A binder for this site on the MADF domain-containing protein from Obtectomera has a mixed surface to deal with. The site is mostly helical, and greasy leucine, valine and isoleucine side chains lie among aspartates and glutamates. Covering the hydrocarbon risks burying a carboxylate, which is costly unless the binder replaces the water around it with a suitable partner.

The target sequence: MACSKEKEVLFNVLDLYRDMPYLWLKSHKDYSNQPLRTEGFRVLLEIYKTFDEKATVKTIKNKLMNMRTNANARFANELAAVFSRV

The starting nanobody: QVQLQESGGGLVQPGGSLRLSCAASGLTLMYPLYGWFRQAPGKEREFVAMIIWVSGITDYADSVKGRFTISRDNGKNTVYLQMDSLKPEDTAVYYCAAARSVSPSYYREELYKSWGQGTQVTVSS

Modelled complex:
């Protein structure tokens, strides 16, 4: 089961992810800016490491990808806020 | 929320050195980008230096490049500005600032959502 610490940490990750549209908005002018994307994911990883010290950039990318595509509605409000764009 | 407190300003002779500190507290992980700005009397506030906390990537305004060094201490949640070879034109109030994003627009003060109170640096004979 997801513990309250992981939920809190993921909320903070998503909150900051929203402020980095170059990581998820394909029309963003910096969407293909690989150095910027690398730094953005490193920032998110440092937040997530407060829950899982052994996490890697791949870990957080997979977590964000799964949350974005997952039909599970537990975090629907948070995901809608992040991915609402029009 | 992150709170920023600058220290280390003062009066110094031309050619001298000062080290400014910016202590960060609160939700520091939510603020990945730190900058130093300065404002001389009657002038607009201008960019001095930036650091990305995690990677340590830095950049500087052309007017201070080679003389100023920005750094951070992970253990103390503190950003520093080492100022060497100081000139009278470096006289200003220096501000520490933090942003919620890593962005190519790091030189723009509008990016920064949290600001310290400022510390006075005066370079005078």
């Amino acid at each position: 089961m997801a513990c309250s610490k992981e939920k809190e940490v993921l909320f903070n990750v998503l909150d900051l992810y929203r402020d980095m549209p170059y990581l998820w908005l394909k029309s963003h002018k910096d969407y293909s800016n690989q150095p910027l994307r690398t730094e953005g994911f490193r920032v998110l990883l440092e937040i997530y490491k407060t829950f899982d010290e052994k996490a890697t950039v791949k870990t957080i990318k997979n977590k964000l990808m799964n949350m974005r595509t997952n039909a599970n509605a537990r975090f629907a409000n948070e995901l809608a806020a992040v991915f609402s764009r029009v | 929320q992150v709170q920023l407190q600058e220290s280390g300003g003062g009066l110094v002779q031309p050619g001298g050195s000062l080290r400014l500190s910016c202590a960060a507290s609160g939700l520091t992980l939510m603020y990945p980008l730190y900058g130093w700005f300065r404002q001389a009397p009657g002038k607009e506030r201008e960019f001095v230096a930036m650091i990305i906390w995690v990677s340590g990537i830095t950049d500087y305004a052309d007017s201070v490049k080679g003389r100023f060094t920005i750094s951070r201490d992970n253990g103390k949640n503190t950003v520093y500005l080492q100022m060497d070879s100081l000139k009278p034109e470096d006289t200003a109030v220096y501000y520490c600032a933090a942003a919620r994003s890593v962005s190519p627009s790091y030189y723009r003060e509008e990016l920064y959502k949290s600001w310290g109170q400022g510390t006075q640096v005066t370079v005078s004979s």

All structures here were computed, and each verdict rests on a predicted interface, with no affinity ever measured. Numbering runs sequentially along each chain and follows no antibody scheme. Swaps are always in the binder, and each candidate was compared with the running best, initially the starting design.

The first candidate combined Ser55Arg and Ile57Val in CDR2 with Arg100Glu and Ser103Arg in CDR3. Ser55 had hydrogen-bonded to target Glu39, Ile57 lay against that same glutamate, and Ser103 grazed target Leu36. Arg100 had formed salt bridges with target Asp15 and Asp19 while resting on Leu16. Predicted binding was greatly reduced, and no reliable pose emerged. Putting a negative charge beside the aspartates is an obvious suspect, though the swaps cannot be separated.

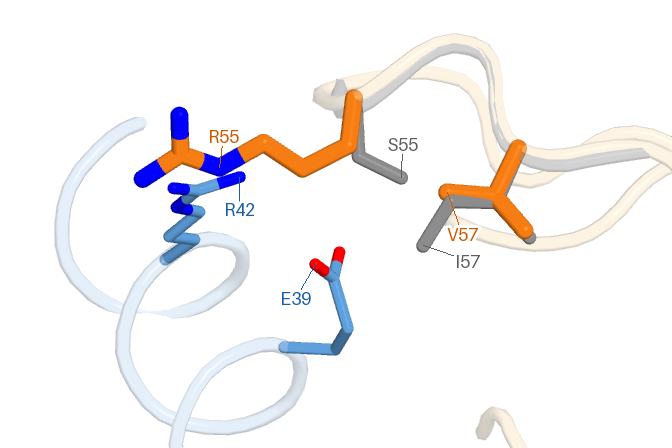
Ser55Arg and Ile57Val near target Glu39 and Arg42, overlaid on the earlier pose, with old side chains gray, new ones orange and target residues blue. These views use one predicted model apiece and draw its polar contacts as dashes; the text counts only contacts that most of the models share.

Met30Leu changed a CDR1 residue that lay across target Asn12, Asp15 and Leu16. The modelled interface deteriorated sharply, leaving no trustworthy placement. Leucine is similarly hydrophobic but branched, so the fit may depend on methionine's slender, flexible chain.

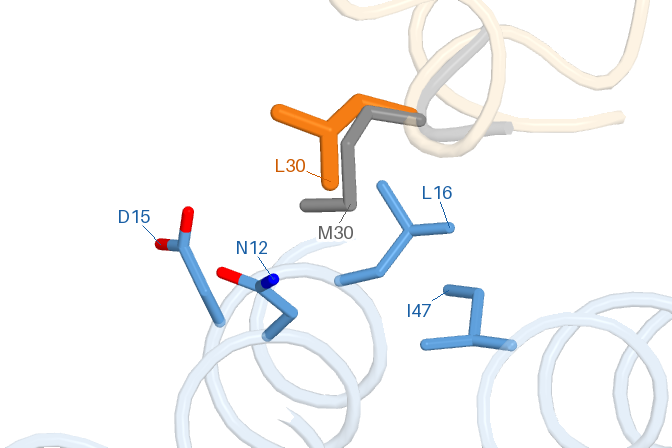
Met30Leu overlaid on the earlier pose, with target Asn12, Asp15, Leu16 and Ile47.

Next door, Leu29Phe replaced a side chain that only brushed target Leu16, Ile47 and Thr50. This was predicted to impair binding severely, and the binder could not be placed with confidence. A light contact need not mean there is room for a ring.

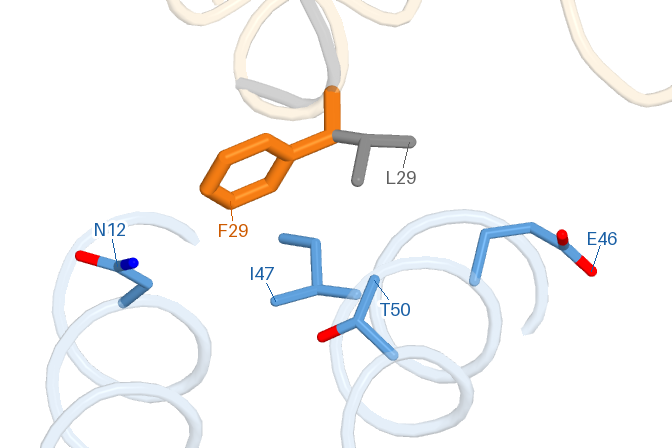
Leu29Phe overlaid on the earlier pose, with target Asn12, Glu46, Ile47 and Thr50.

Pro32Ile swapped the CDR1 proline that sat against target Val43. Predicted binding fell steeply, with no dependable pose. Isoleucine keeps the hydrocarbon but releases proline's backbone restraint, which may help shape this loop.

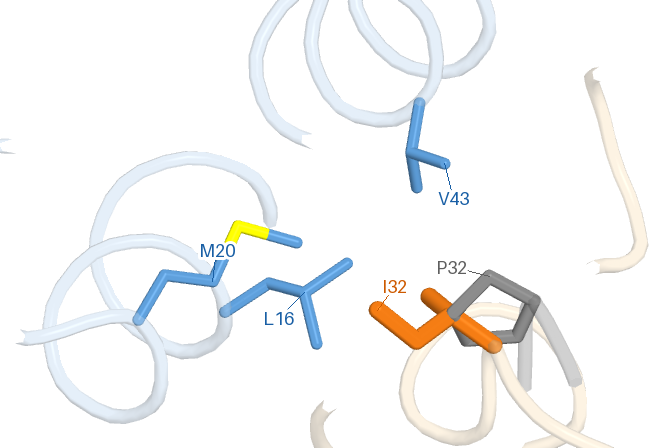
Pro32Ile with target Leu16, Met20 and Val43.

Arg100Tyr put an aromatic ring in place of the arginine that paired with target Asp15 and Asp19. The modelled interface was far poorer, and its geometry uncertain. Tyrosine cannot offset the acids' charge, so this result, like the earlier glutamate, suggests a need for a cation here.

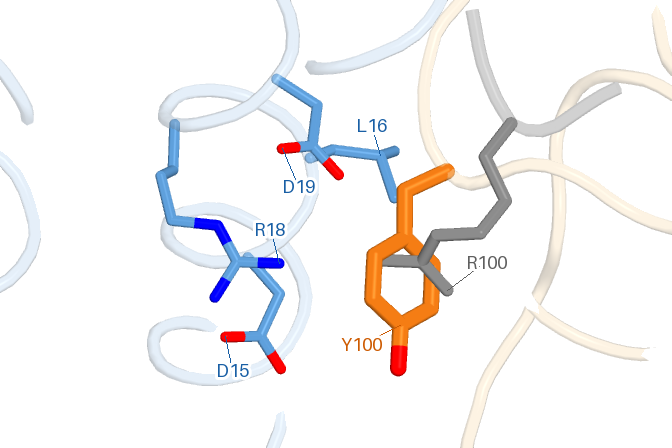
Arg100Tyr with target Asp15, Leu16, Arg18 and Asp19.

Ser101Met altered the CDR3 serine that hydrogen-bonded to the backbone of target Asp19. Predicted binding dropped heavily, and no convincing complex formed. Methionine lacks the hydroxyl and probably needs more space than is available so near the target's main chain.

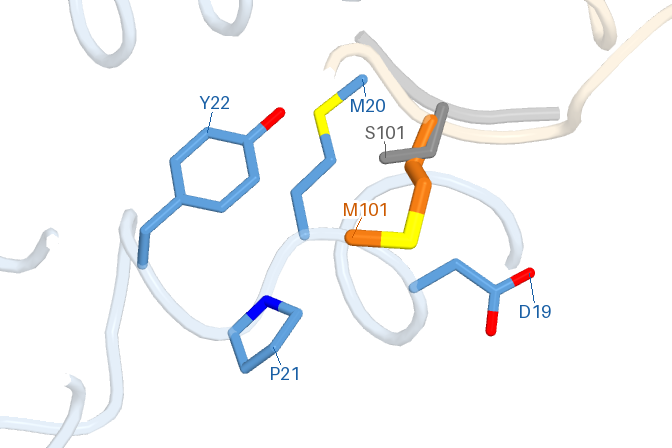
Ser101Met with target Asp19, Met20, Pro21 and Tyr22.

Another candidate carried Met30Ser, Ile52His, Ser55Thr and Pro104Ser. Met30 had covered the target's Asn12, Asp15 and Leu16, Ile52 skimmed Glu39, Ser55 hydrogen-bonded to it, and Pro104 rested on Leu36. The modelled interface deteriorated greatly and gave no reliable pose. Losing nonpolar packing at both ends of the site could explain this, but no single swap can be blamed.

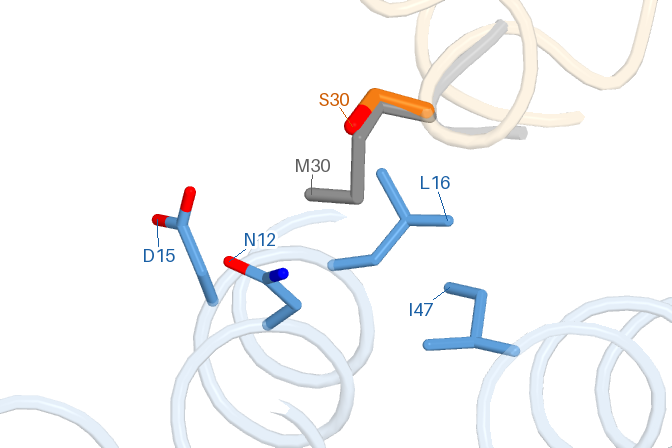
Met30Ser overlaid on the earlier pose, with target Asn12, Asp15, Leu16 and Ile47.

Ser101His revisited the serine bonded to the backbone of target Asp19. It was predicted to impair binding badly, again without a credible placement. Histidine can form hydrogen bonds, so size or geometry seems to matter as well as polarity.

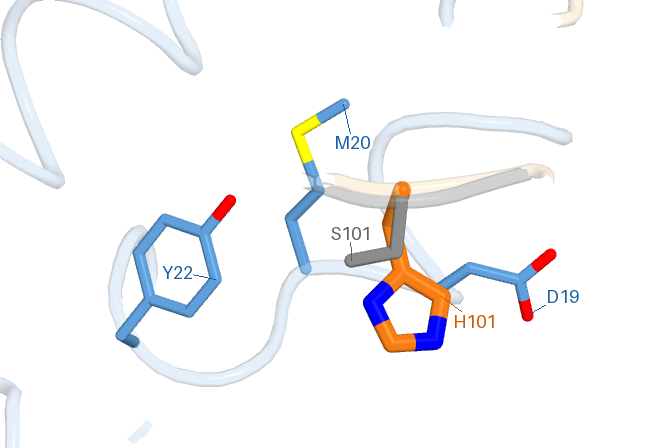
Ser101His overlaid on the earlier pose, with target Asp19, Met20 and Tyr22.

Leu33Glu changed a CDR1 residue with no steady contact to the target. Predicted binding was improved, and this became the running best. Glu33 made no lasting contact either, but the binder's Pro32 reached target Leu16, Arg100 hydrogen-bonded to the backbone of target Asp15, and Ser101 to target Tyr22. The effect looks indirect, perhaps through how the loops settle.

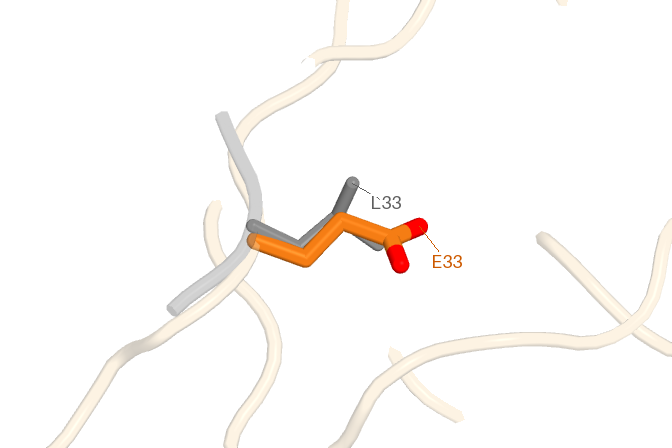
Leu33Glu, with no target residue near enough to draw.

On that background, Leu111Arg changed a CDR3 residue that also stood clear of the target. The modelled interface deteriorated. Arg111 found no partner, while binder Pro32 lost target Leu16, Val54 lost target Arg42, and Arg100 lost its bond to the target's Asp15 backbone. No direct contact explains those losses.

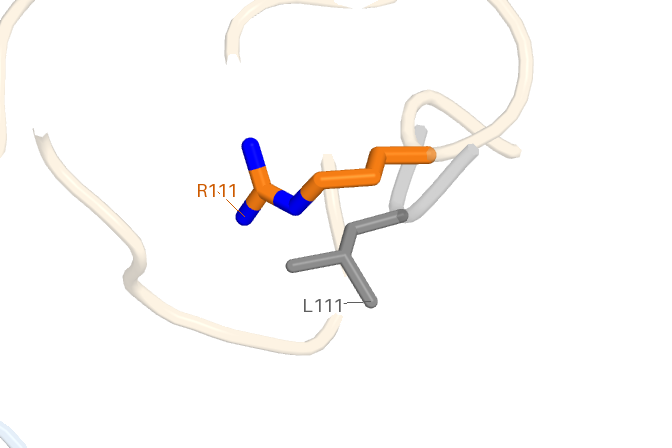
Leu111Arg, with no target residue close enough to show.

The following candidate joined Ile52Trp, Ile57Thr, Ser105Arg and Leu111Arg. Both isoleucines had lain against target Glu39, whereas Ser105 and Leu111 had no steady partner. The set was predicted to improve binding, and all four swaps entered the running best.

Trp52 covered target Leu36 as well as Glu39, while Thr57 and both arginines stayed off the target. The backbones of binder Val54 and Ser55 gained hydrogen bonds to Glu39, and Val54 moved from target Glu46 to Val43. Leu16 lost its contact with binder Pro32, and the Asp15 backbone its bond with Arg100. The broad indole and a better-satisfied Glu39 plausibly helped, but neither was isolated, and Leu111Arg had been unfavorable alone.

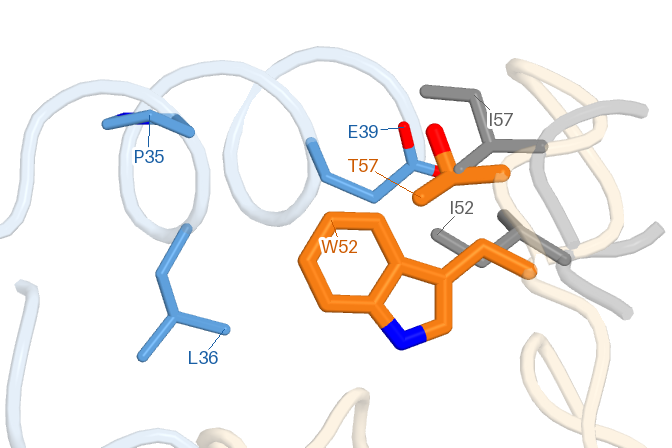
Ile52Trp and Ile57Thr with target Pro35, Leu36 and Glu39.

Ser101Lys replaced a serine that now simply rested against target Asp19. Predicted binding was reduced. Lysine kept that contact but made no salt bridge, so a nearby acid was apparently not enough to justify a longer side chain.

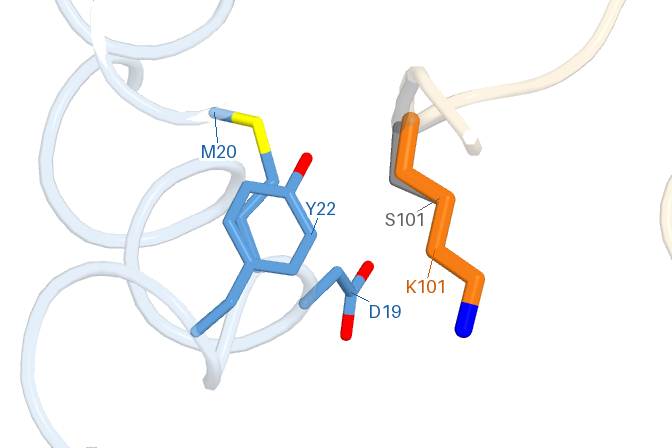
Ser101Lys with target Asp19, Met20 and Tyr22.

Ser103Pro changed a CDR3 residue at the fringe of target Leu36. The modelled interface deteriorated markedly. Proline only grazed target Tyr22 and Leu36, so the contacts explain little, although its ring may have strained the loop.

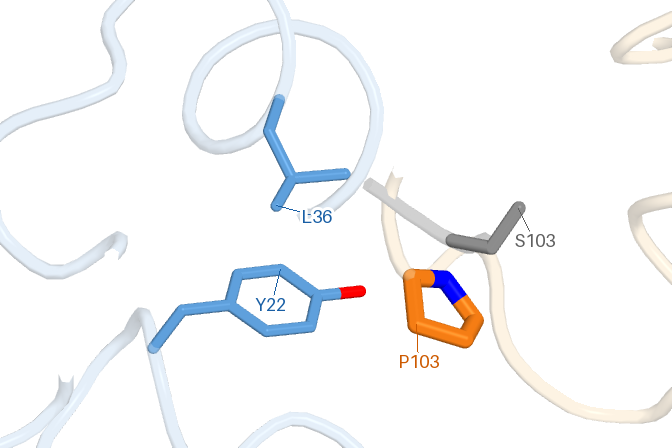
Ser103Pro with target Tyr22 and Leu36.

Pro32Val, Ser101Ala, Val102Ile and Tyr106Thr came together. Pro32 had touched target Val43, Ser101 target Asp19, and Tyr106, faintly, target Lys29. Val102 had lain on target Leu36 and Glu39, with a backbone hydrogen bond to Tyr22. Predicted binding was much reduced. The first three replacements kept their partners, but Thr106 lost contact. Binder Met30 and Arg100 also left target Leu16, and Val54 lost its backbone bond to target Glu39. Modest swaps may have jointly shifted the loops.

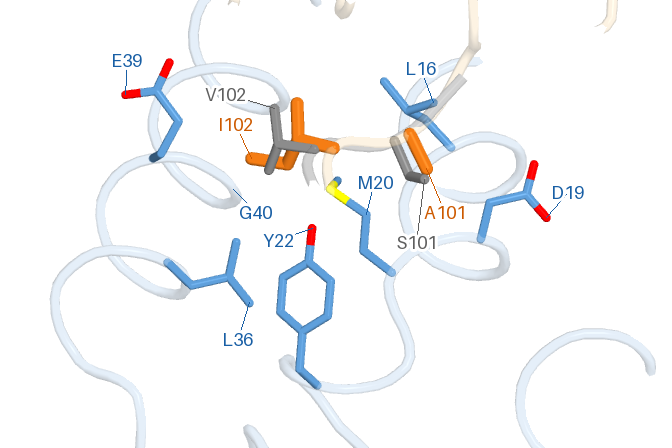
Val102Ile and Ser101Ala with target Asp19, Met20, Tyr22, Leu36 and Glu39.

Pro32Trp placed the largest side chain where proline met target Val43. A large loss of predicted binding followed, with no dependable pose. Together with the isoleucine and valine candidates, this suggests that proline's compact, restrained shape matters more than extra hydrocarbon.

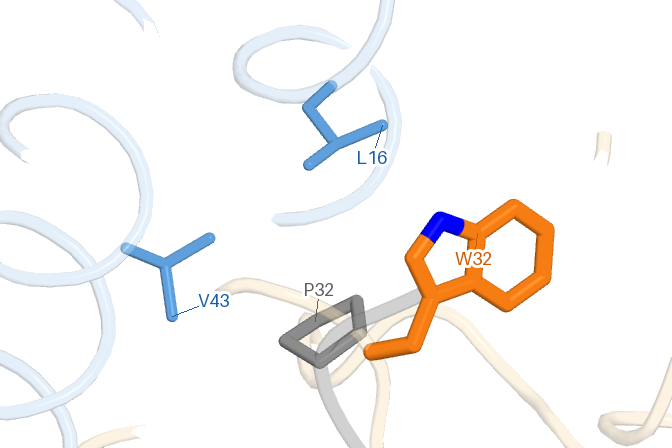
Pro32Trp overlaid on the earlier pose, with target Leu16 and Val43.

Val102Pro changed the valine that touched target Leu36 and Glu39 and bonded through its backbone to Tyr22. The modelled interface improved, giving a new running best. Pro102 traded Leu36 for target Met20 and kept the other interactions, while binder Ser101 regained its hydrogen bond to the target's Asp19 backbone. Proline probably holds this stretch in a suitable shape, something it did not appear to do one position along.

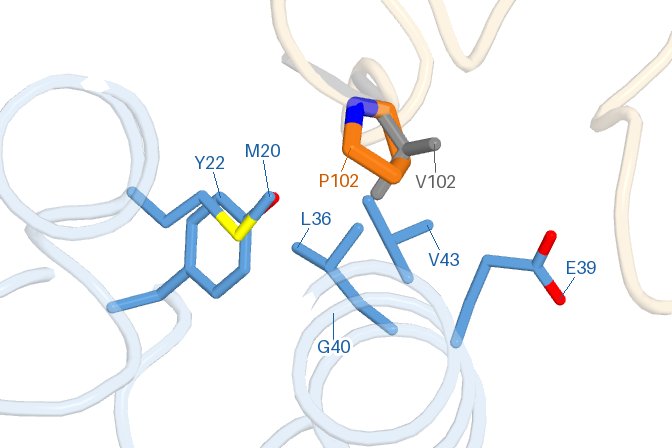
Val102Pro with target Met20, Tyr22, Leu36 and Glu39.

Met30Arg replaced a methionine that by now lay against target Asn12, Leu16 and Ile47. It was predicted to impair binding strongly. Arginine hydrogen-bonded to Asn12, paired with target Asp15 and still touched Leu16, but it gave up Ile47. Binder Arg100 also lost target Leu16, and Val54 lost target Arg42. The new polar bonds apparently could not repay the lost packing.

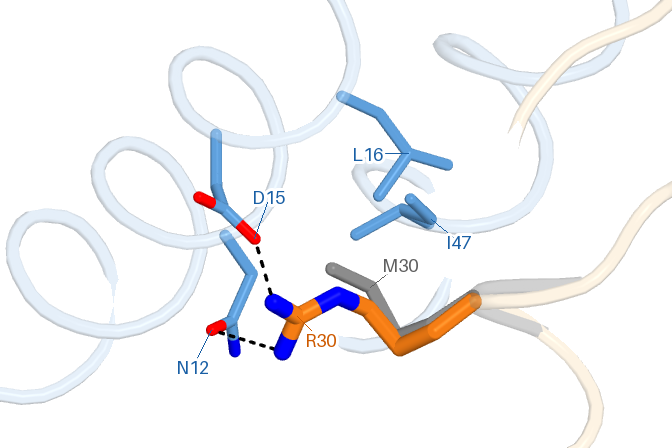
Met30Arg with target Asn12, Asp15, Leu16 and Ile47.

Met30Trp put an indole at the same spot among target Asn12, Leu16 and Ile47. Predicted binding was far weaker. Tryptophan contacted Asn12, Asp15 and Leu16 but missed Ile47, and binder Ser101 picked up target Met20. As with leucine, hydrophobicity seems insufficient without methionine's shape.

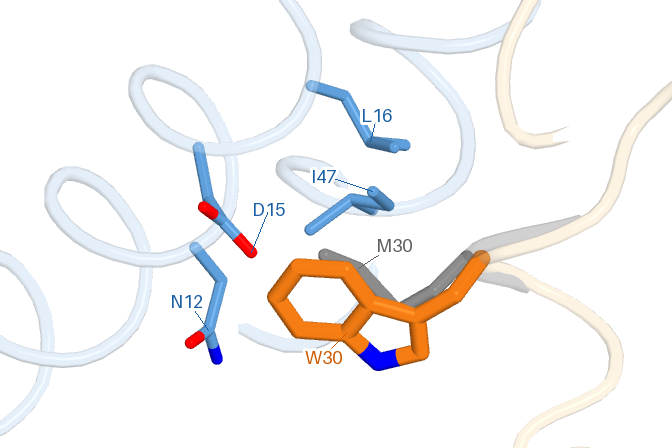
Met30Trp with target Asn12, Asp15, Leu16 and Ile47.

The best design overall was the Val102Pro candidate, which also carried Leu33Glu, Ile52Trp, Ile57Thr, Ser105Arg and Leu111Arg. Its interface was modelled with confidence, and its predicted binding was far better than the start's.

The final sequence: QVQLQESGGGLVQPGGSLRLSCAASGLTLMYPEYGWFRQAPGKEREFVAMIWWVSGTTDYADSVKGRFTISRDNGKNTVYLQMDSLKPEDTAVYYCAAARSPSPRYYREERYKSWGQGTQVTVSS

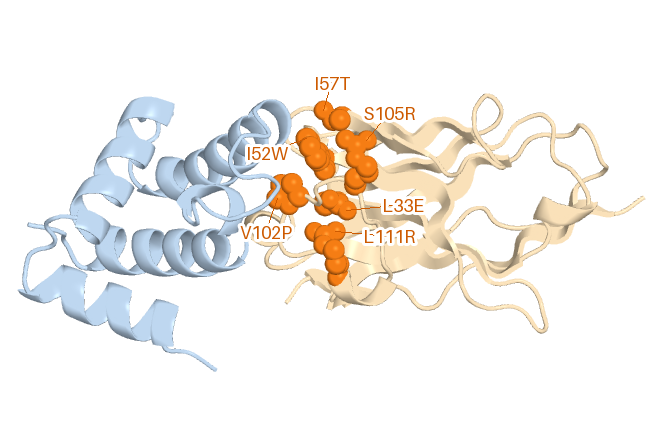
The final complex, with the target pale blue, the binder pale orange and side chains that differ from the start as orange spheres.

For this target, the predictions favored a slender methionine at binder position 30, across target Asn12, Leu16 and Ile47, and proline at 32 against target Val43. In CDR3 they favored arginine at 100 for target Asp15 and Asp19, a small serine at 101 beside the Asp19 backbone, and proline at 102 by target Met20 and Tyr22. Less directly tested support came from binder Pro104 on target Asp30 and Leu36, and Tyr106 on target Lys29. In CDR2, the favored arrangement had tryptophan at 52 over target Pro35, Leu36 and Glu39, with Val54 and Ser55 hydrogen-bonding to that glutamate. The predictions disfavored extra bulk at binder positions 29, 32 and 101, replacing Met30 even to gain a salt bridge, removing the positive charge at 100, and proline at 103.